# Fitting a minibinder to a GIY-YIG nuclease

A phenylalanine in one of the target's helices stands out at this site, because side chains from two different helices of the starting binder converge on it. The target is a GIY-YIG nuclease family protein from Neobacillus, possibly just one domain of it, and the binder is a three-helix protein of 70 residues. All structures and binding outcomes here are computed predictions, with no affinity measurements behind them.

Target sequence: MSNSFGNIDNIPSRDLPKKPGVYLLHDKKTGWIYVGGTKNIRSRISVHRSLLHRKKHTNNQLQKAYDKGELFVYVLVVLPSTETKTRIEEIEGYFIKAIPTLFAIDSINLRCND

Starting binder: MSRFEEYAERLAREPSPEERRRILSEGLESFSRYYLRRSEEAASSEDPDEAMRRFLRDLRDLLERVRRRR

Predicted complex (target, then binder):
């Protein structure tokens, strides 16, 4: 649970928590950011990686970042297993709204853009 | 002033797009490490429910402060 970032291809799945939370995918070449929330971070990152590896991801910007080898994973918050989907989405929304202002990013992909 | 607001100031005064992306990556790494550690500490405390509520309130307050900066 101490691994909060890394290239998506290089993070061992066992290092990602099997807990609800909010994560961030970052294209280091362009500065682009994708924020997502999930009931299971390990499973969600595994699905992203599988779709990206097979070139089946519906998010074009994620697929482009992955194909260039510059897509990095950060785990922002780990939540108790009892946390509701509604609360996870609320927390995700705070990050989606705050990160562009805090880090002066011109664009960020919203959590529902799959 | 939080460390993350200091990253925002560094970014605001950096004209190079390439250097801005480097500073962003440093800030996101620091941001992630800090909040992940904070959330894990709350979950491991003597009263995890209360500690998690305090953590989430503090996070919300920080993010609202950032949002109010136009």
């Amino acid at each position: 649970m101490s691994n909060s970032f890394g290239n998506i291809d290089n993070i061992p799945s066992r290092d990602l928590p099997k807990k609800p939370g909010v994560y961030l995918l970052h294209d280091k070449k362009t500065g682009w950011i994708y924020v997502g929330g999930t009931k299971n971070i390990r499973s969600r990152i595994s699905v992203h990686r599988s779709l990206l590896h097979r070139k089946k991801h519906t998010n074009n910007q994620l697929q482009k970042a992955y194909d260039k080898g510059e897509l990095f994973v950060y785990v922002l918050v780990v939540l108790p297993s009892t946390e509701t989907k509604t609360r996870i989405e609320e927390i995700e929304g705070y990050f989606i709204k705050a990160i562009p202002t805090l880090f002066a990013i011109d664009s960020i992909n919203l959590r529902c853009n799959d | 002033m939080s460390r993350f607001e200091e990253y925002a100031e560094r970014l605001a005064r950096e004209p190079s797009p390439e250097e801005r992306r480097r500073i962003l990556s440093e800030g996101l790494e620091s941001f992630s490490r800090y909040y992940l550690r904070r959330s894990e500490e709350a979950a491991s405390s003597e009263d995890p429910d209360e500690a998690m509520r305090r953590f989430l309130r503090d996070l919300r307050d920080l993010l609202e402060r950032v949002r109010r900066r136009r």

That phenylalanine is the target's Phe103. It belongs to a greasy surface with Phe95, Ile99 and Leu102, next to a strand that includes Tyr74 through Val78. Mutations are always in the binder, and each variant is made from, and compared with, the best design so far.

## The target's N-terminus and strand edge

The first variant is Glu29Asp + Val66Ala. Glu29, in binder helix 2, lies against the target's Phe5, while Val66, in helix 3, touches the target's Thr101 and Leu102. The calculation favors the pair, and both mutations are carried forward. Asp29 hydrogen-bonds to the target's Asn3, and Ala66 keeps the valine's partners. The shorter acid may suit the polar N-terminus, but neither mutation is tested alone.

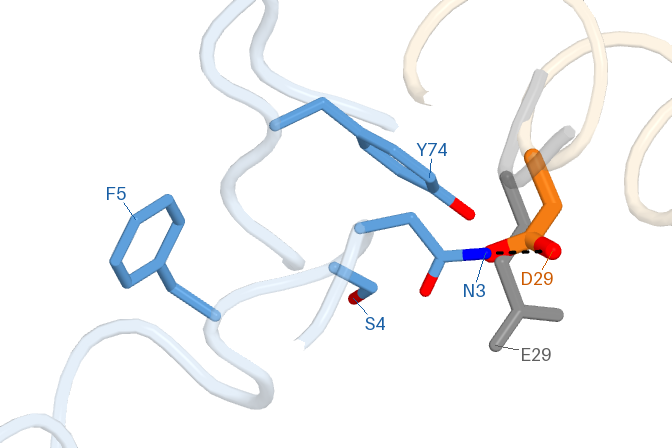
Glu29Asp near target Asn3, Ser4, Phe5 and Tyr74, with the old side chain gray, the new one orange and the target's residues blue. Throughout, dashed lines are the polar contacts of just the one model drawn; the discussion ignores those that don't recur across predictions.

In Ser39Val + Leu63Asp, the serine of helix 2 touches target Val77 and hydrogen-bonds to the backbone of Val78, and the leucine of helix 3 rests on target Lys97 and Ala98. This variant is strongly disfavored, and no reliable binding arrangement emerges. Losing the hydroxyl or putting a charge beside the alanine could each be responsible.

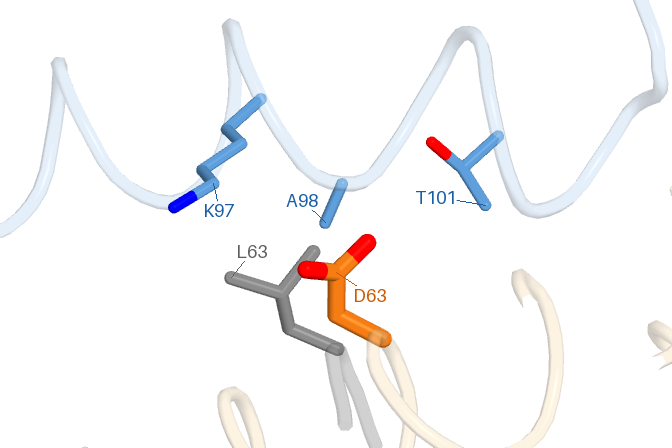
Leu63Asp with target Lys97, Ala98 and Thr101.

Ser32His changes a helix 2 residue that touches target Tyr74 and hydrogen-bonds to the backbone of Val75. It is predicted to destabilize the complex greatly. Histidine keeps those contacts and also reaches target Asn3 and Phe5, so extra contacts need not mean a better design. The ring may be too bulky this close to the strand.

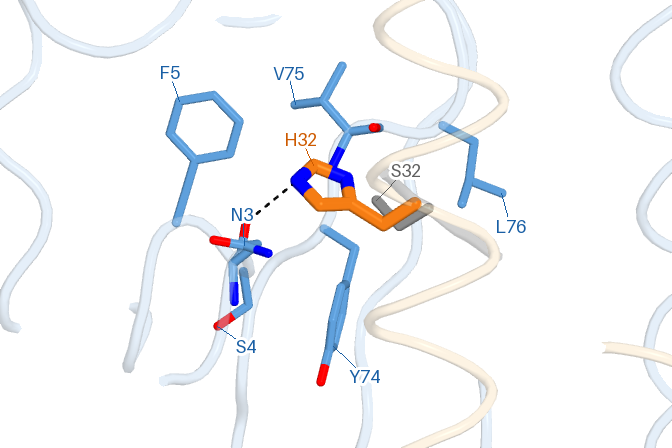
Ser32His among target Asn3, Phe5, Tyr74 and Val75.

## The hydrophobic face around Phe95 and Phe103

Leu59, in binder helix 3, leans on the target's Tyr94 and Phe95. The calculation strongly disfavors Leu59Arg. Arginine keeps Tyr94 but loses Phe95, and the binder's Phe55 leaves target Val77. A charged group is probably costly in this nonpolar setting, where it would have to shed water.

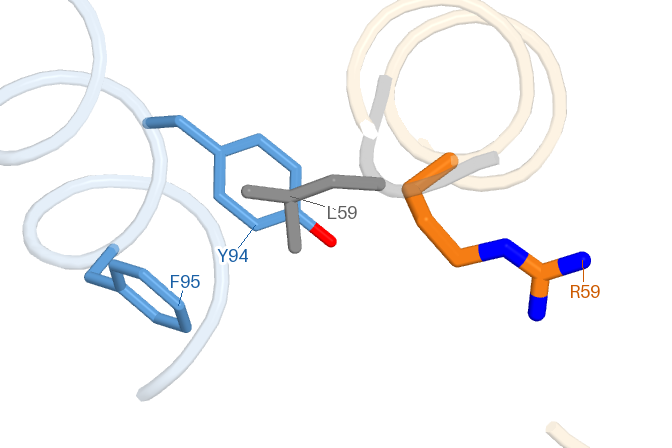
Leu59Arg beside target Tyr94 and Phe95.

Phe31Met alters the helix 2 residue nestled among target Phe95, Ile99, Leu102 and Phe103. The change is predicted to stabilize the complex and is kept. Methionine retains all those partners except Leu102, while binder Leu24, Leu28 and Leu59 pick up target Ile33, Leu24 and Ile91, respectively. A flexible, still hydrophobic side chain may let the helices settle more closely than a rigid ring does.

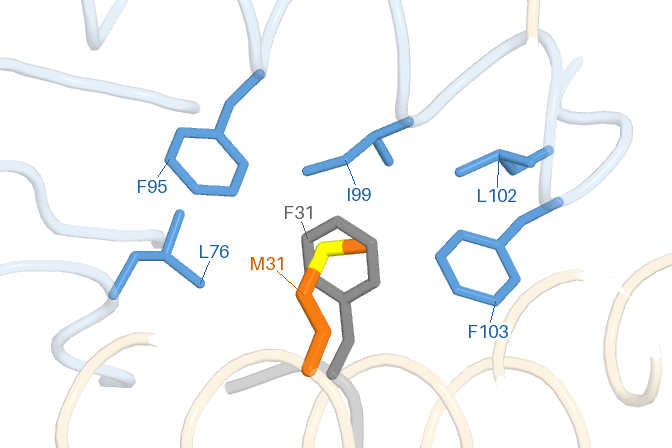
Phe31Met with target Leu76, Phe95, Ile99, Leu102 and Phe103.

Leu24Ala + Ser32Ala trims helix 2 in two places. The binder's Leu24 spans target His26, Gly31, Ile33, Phe103 and Ile105, and Ser32 touches target Tyr74 while hydrogen-bonding to Ser4 and the Val75 backbone. Predicted binding is essentially unchanged, and the variant is set aside. Ala24 only grazes Phe103 and Ile105, and Ala32 keeps just Tyr74. New contacts, from binder Leu11 to target Ala104 and binder Leu28 to target Ile99, may compensate.

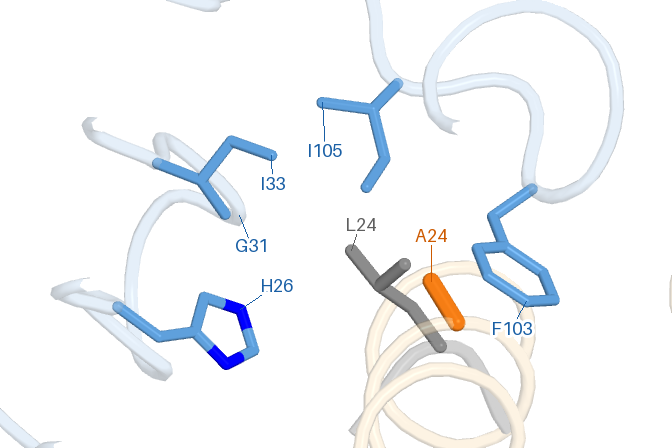
Leu24Ala with target His26, Gly31, Ile33, Phe103 and Ile105.

Ala8Thr enlarges a helix 1 residue that sits against target Leu102. The calculation disfavors it. Threonine hydrogen-bonds to the Leu102 backbone, but binder Ser25 and Ser32 lose their bonds to target His26 and Ser4. The branched side chain may nudge the binder enough to cancel its local gain.

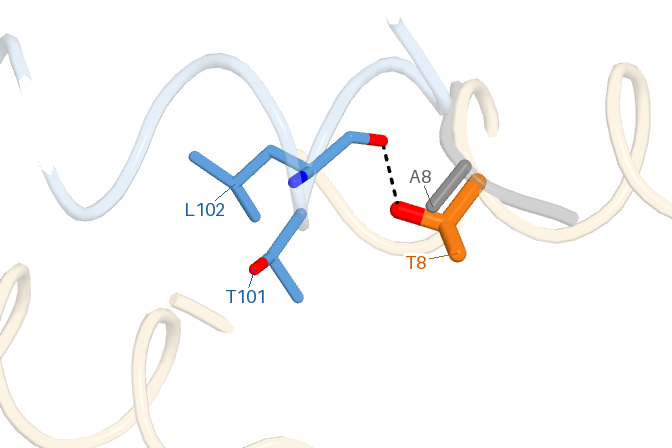
Ala8Thr next to target Thr101 and Leu102.

## Helix 2 between the strand and the aromatic residues

Ser32Leu + Arg70Leu replaces the serine that contacts target Ser4, Tyr74 and Val75, along with the binder's last residue, which just brushes target Thr101. A large destabilization is predicted, and the binder cannot be placed with confidence. Crowding at position 32 would agree with the histidine result, although Arg70Leu may contribute.

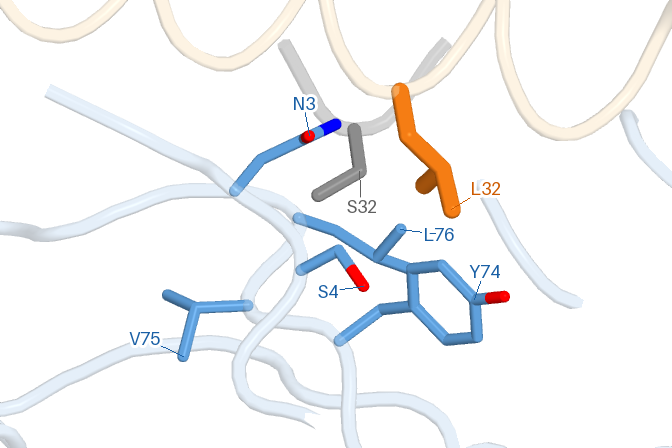
Ser32Leu near target Asn3, Ser4, Tyr74, Val75 and Leu76.

The binder's Tyr35 rests against target Phe95. Tyr35Glu is heavily disfavored by the calculation. Glutamate still reaches Phe95, but binder Leu59 and Arg60 lose target Ile91 and Tyr94. An acid is probably a poor substitute for a broad aromatic ring on this nonpolar surface.

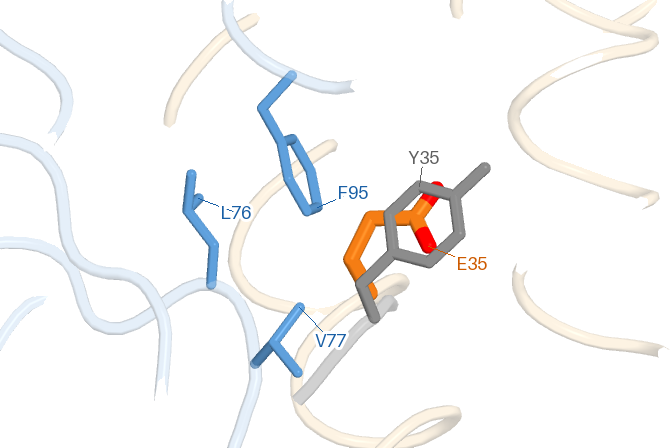
Tyr35Glu with target Leu76, Val77 and Phe95.

Leu36Lys changes the next binder residue, which touches target Val78 and makes a backbone-to-backbone hydrogen bond with Leu76. Here the complex is predicted to become more stable, so the lysine joins the best design so far. It preserves both interactions and adds target Phe5 and Val75. Its long hydrocarbon stem can plausibly cover these residues while the charged tip stays in water.

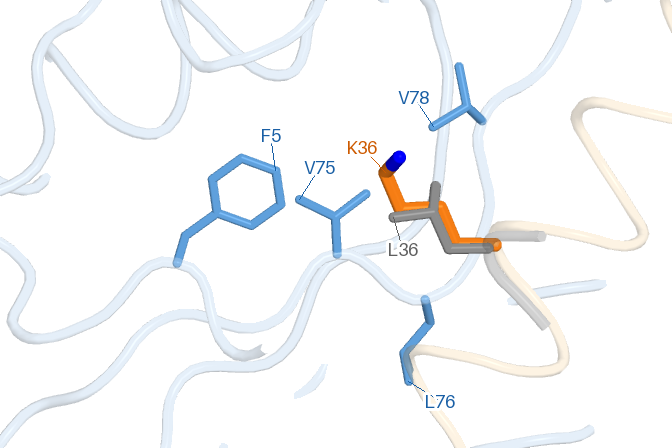
Leu36Lys alongside target Phe5, Val75, Leu76 and Val78.

## Phe103 and the rim of the site

Gly27, in binder helix 2, makes only glancing contact with target Phe103. Gly27Ile is disfavored by the calculation. Isoleucine does meet the ring, but the binder's Leu24 and Leu28 lose it. The space left by glycine may be what lets Phe103 sit among those neighbors.

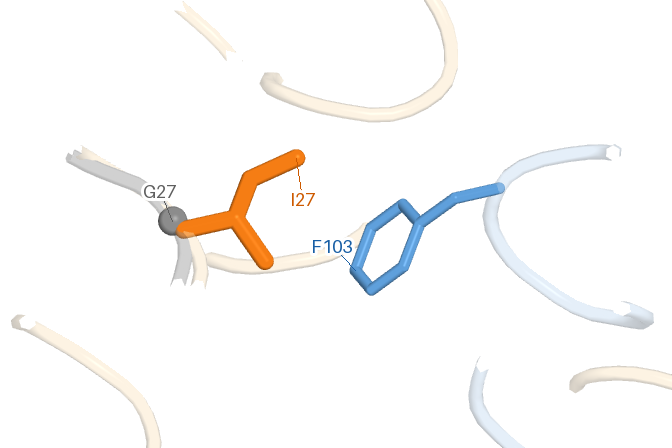
Gly27Ile facing target Phe103.

Arg69Leu lies at the end of helix 3, where the arginine skims target Leu102. The calculation is indifferent to it, and it is not kept. Leucine makes equally little contact, suggesting that this position is too peripheral for a greasy side chain to help.

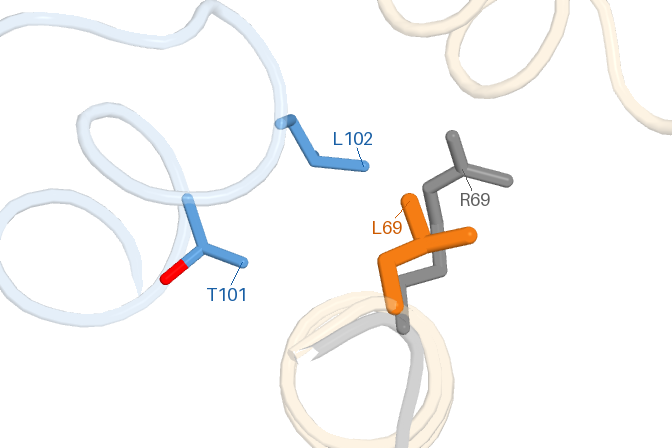
Arg69Leu near target Thr101 and Leu102.

Ser32Ala now appears alone, removing the hydroxyl from a residue that touches target Tyr74 and hydrogen-bonds to the Val75 backbone. Predicted stability holds steady, and the serine stays. Alanine keeps Tyr74 without the hydrogen bond. Taken with histidine and leucine, this suggests that small size matters more here than polarity.

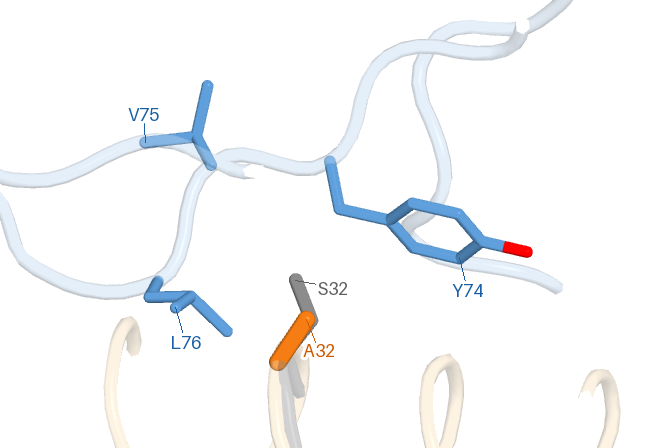
Ser32Ala with target Tyr74, Val75 and Leu76.

Gly27Thr returns to the binder glycine at the fringe of target Phe103. The mutation is predicted to destabilize the complex severely. Threonine contacts the ring, while binder Met31 loses target Phe95 and Ile99. Both threonine and isoleucine branch near the backbone and may wedge the surfaces apart, and a poorly solvated hydroxyl could add to the cost.

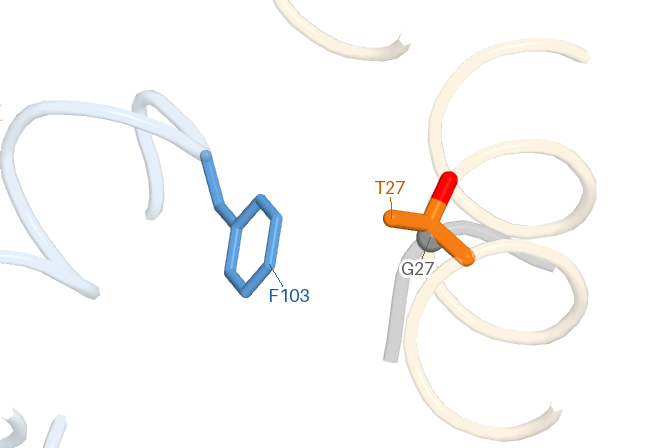
Gly27Thr facing target Phe103.

## Positions facing Asn3, Phe95 and the strand

Arg33Glu reverses the charge of a helix 2 residue touching target Asn3. It is neither favored nor disfavored, and the arginine remains. Glutamate makes the same contact, so the sign of the charge seems unimportant beside this neutral residue.

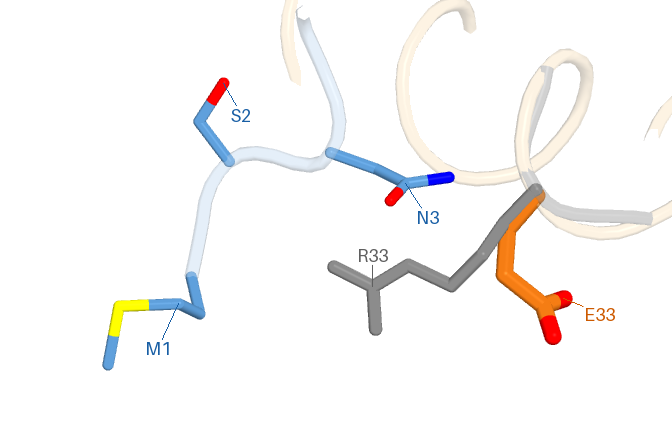
Arg33Glu by target Met1, Ser2 and Asn3.

Tyr35Leu + Arg70Ser swaps the binder residues resting on target Phe95 and Thr101, respectively. The calculation disfavors this pair by a wide margin. Leu35 still touches Phe95, Ser70 scarcely reaches Thr101, and binder Lys36 loses its backbone bond to target Leu76. Hydrophobicity alone may not replace the tyrosine's shape, though the effects of the two mutations cannot be separated.

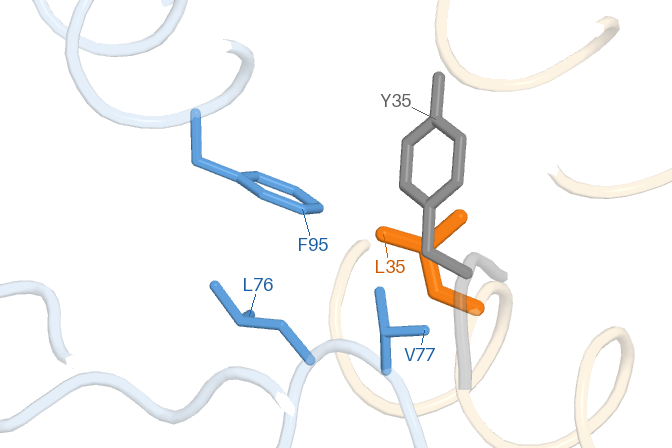
Tyr35Leu with target Leu76, Val77 and Phe95.

With Arg33Met + Tyr35His, the residues replaced are those touching target Asn3 and Phe95, respectively. A much less stable complex is predicted. Both contacts survive, but binder Ala8, Leu59 and Leu62 lose target Leu102, Ile91 and Ala98. Since position 33 tolerates glutamate, the smaller, more polar ring at 35 is the likelier cause, although this variant does not isolate it.

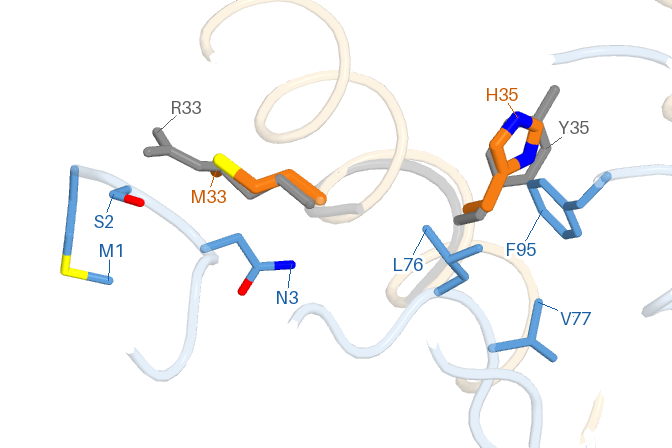
Arg33Met + Tyr35His with target Met1, Ser2, Asn3, Leu76, Val77 and Phe95.

Leu11Ile + Ser32Ala combines a change in helix 1, where the leucine touches target Phe103, with one at the serine contacting target Tyr74 and Val75. Predicted binding stays about level, and neither mutation is adopted. Ile11 keeps Phe103 and Ala32 keeps Tyr74, consistent with both being conservative replacements.

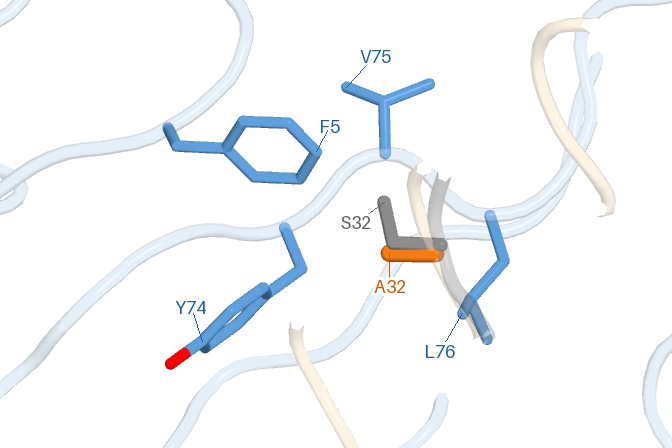
Ser32Ala with target Phe5, Tyr74, Val75 and Leu76.

## What the target wants from a binder

The best design overall carries Glu29Asp + Phe31Met + Leu36Lys + Val66Ala. The calculation favors it far above the start and models its interface with confidence.

Final binder: MSRFEEYAERLAREPSPEERRRILSEGLDSMSRYYKRRSEEAASSEDPDEAMRRFLRDLRDLLERARRRR

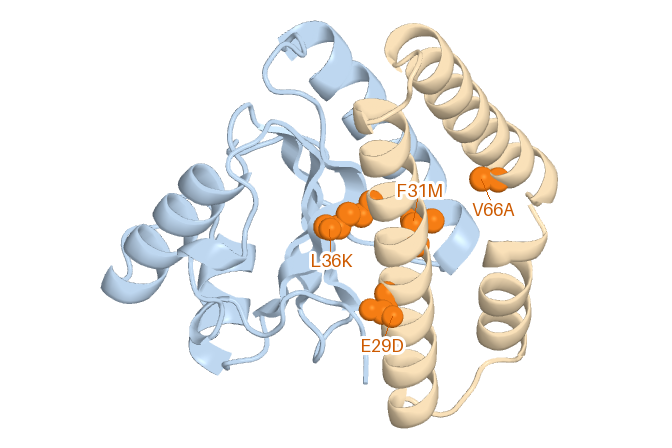
The whole final complex, with the target pale blue, the binder pale orange and the side chains that differ from the start as orange spheres.

The predictions favor hydrophobic coverage of the target's Tyr94, Phe95, Ile99 and Phe103. On the binder, that means flexible methionine at 31, tyrosine at 35 and leucine at 59. Binder Leu28 bridges target Phe103 and the neighboring strands, though it is never varied. Along the target's strand edge, lysine is preferred to leucine at binder position 36, apparently for its reach. Aspartate at 29 and alanine at 66 are favored as a pair.

Close approaches appear to need small binder residues: glycine at 27, alanine at 8, and serine or alanine at 32. Positions 33 and 69 tolerate the changes tried alone, as do 11 and 24 alongside Ser32Ala. The predictions argue against bulk at the tight positions, against charges at 35 or 59 facing target Phe95, and against replacing Ser39 and Leu63 together with valine and aspartate.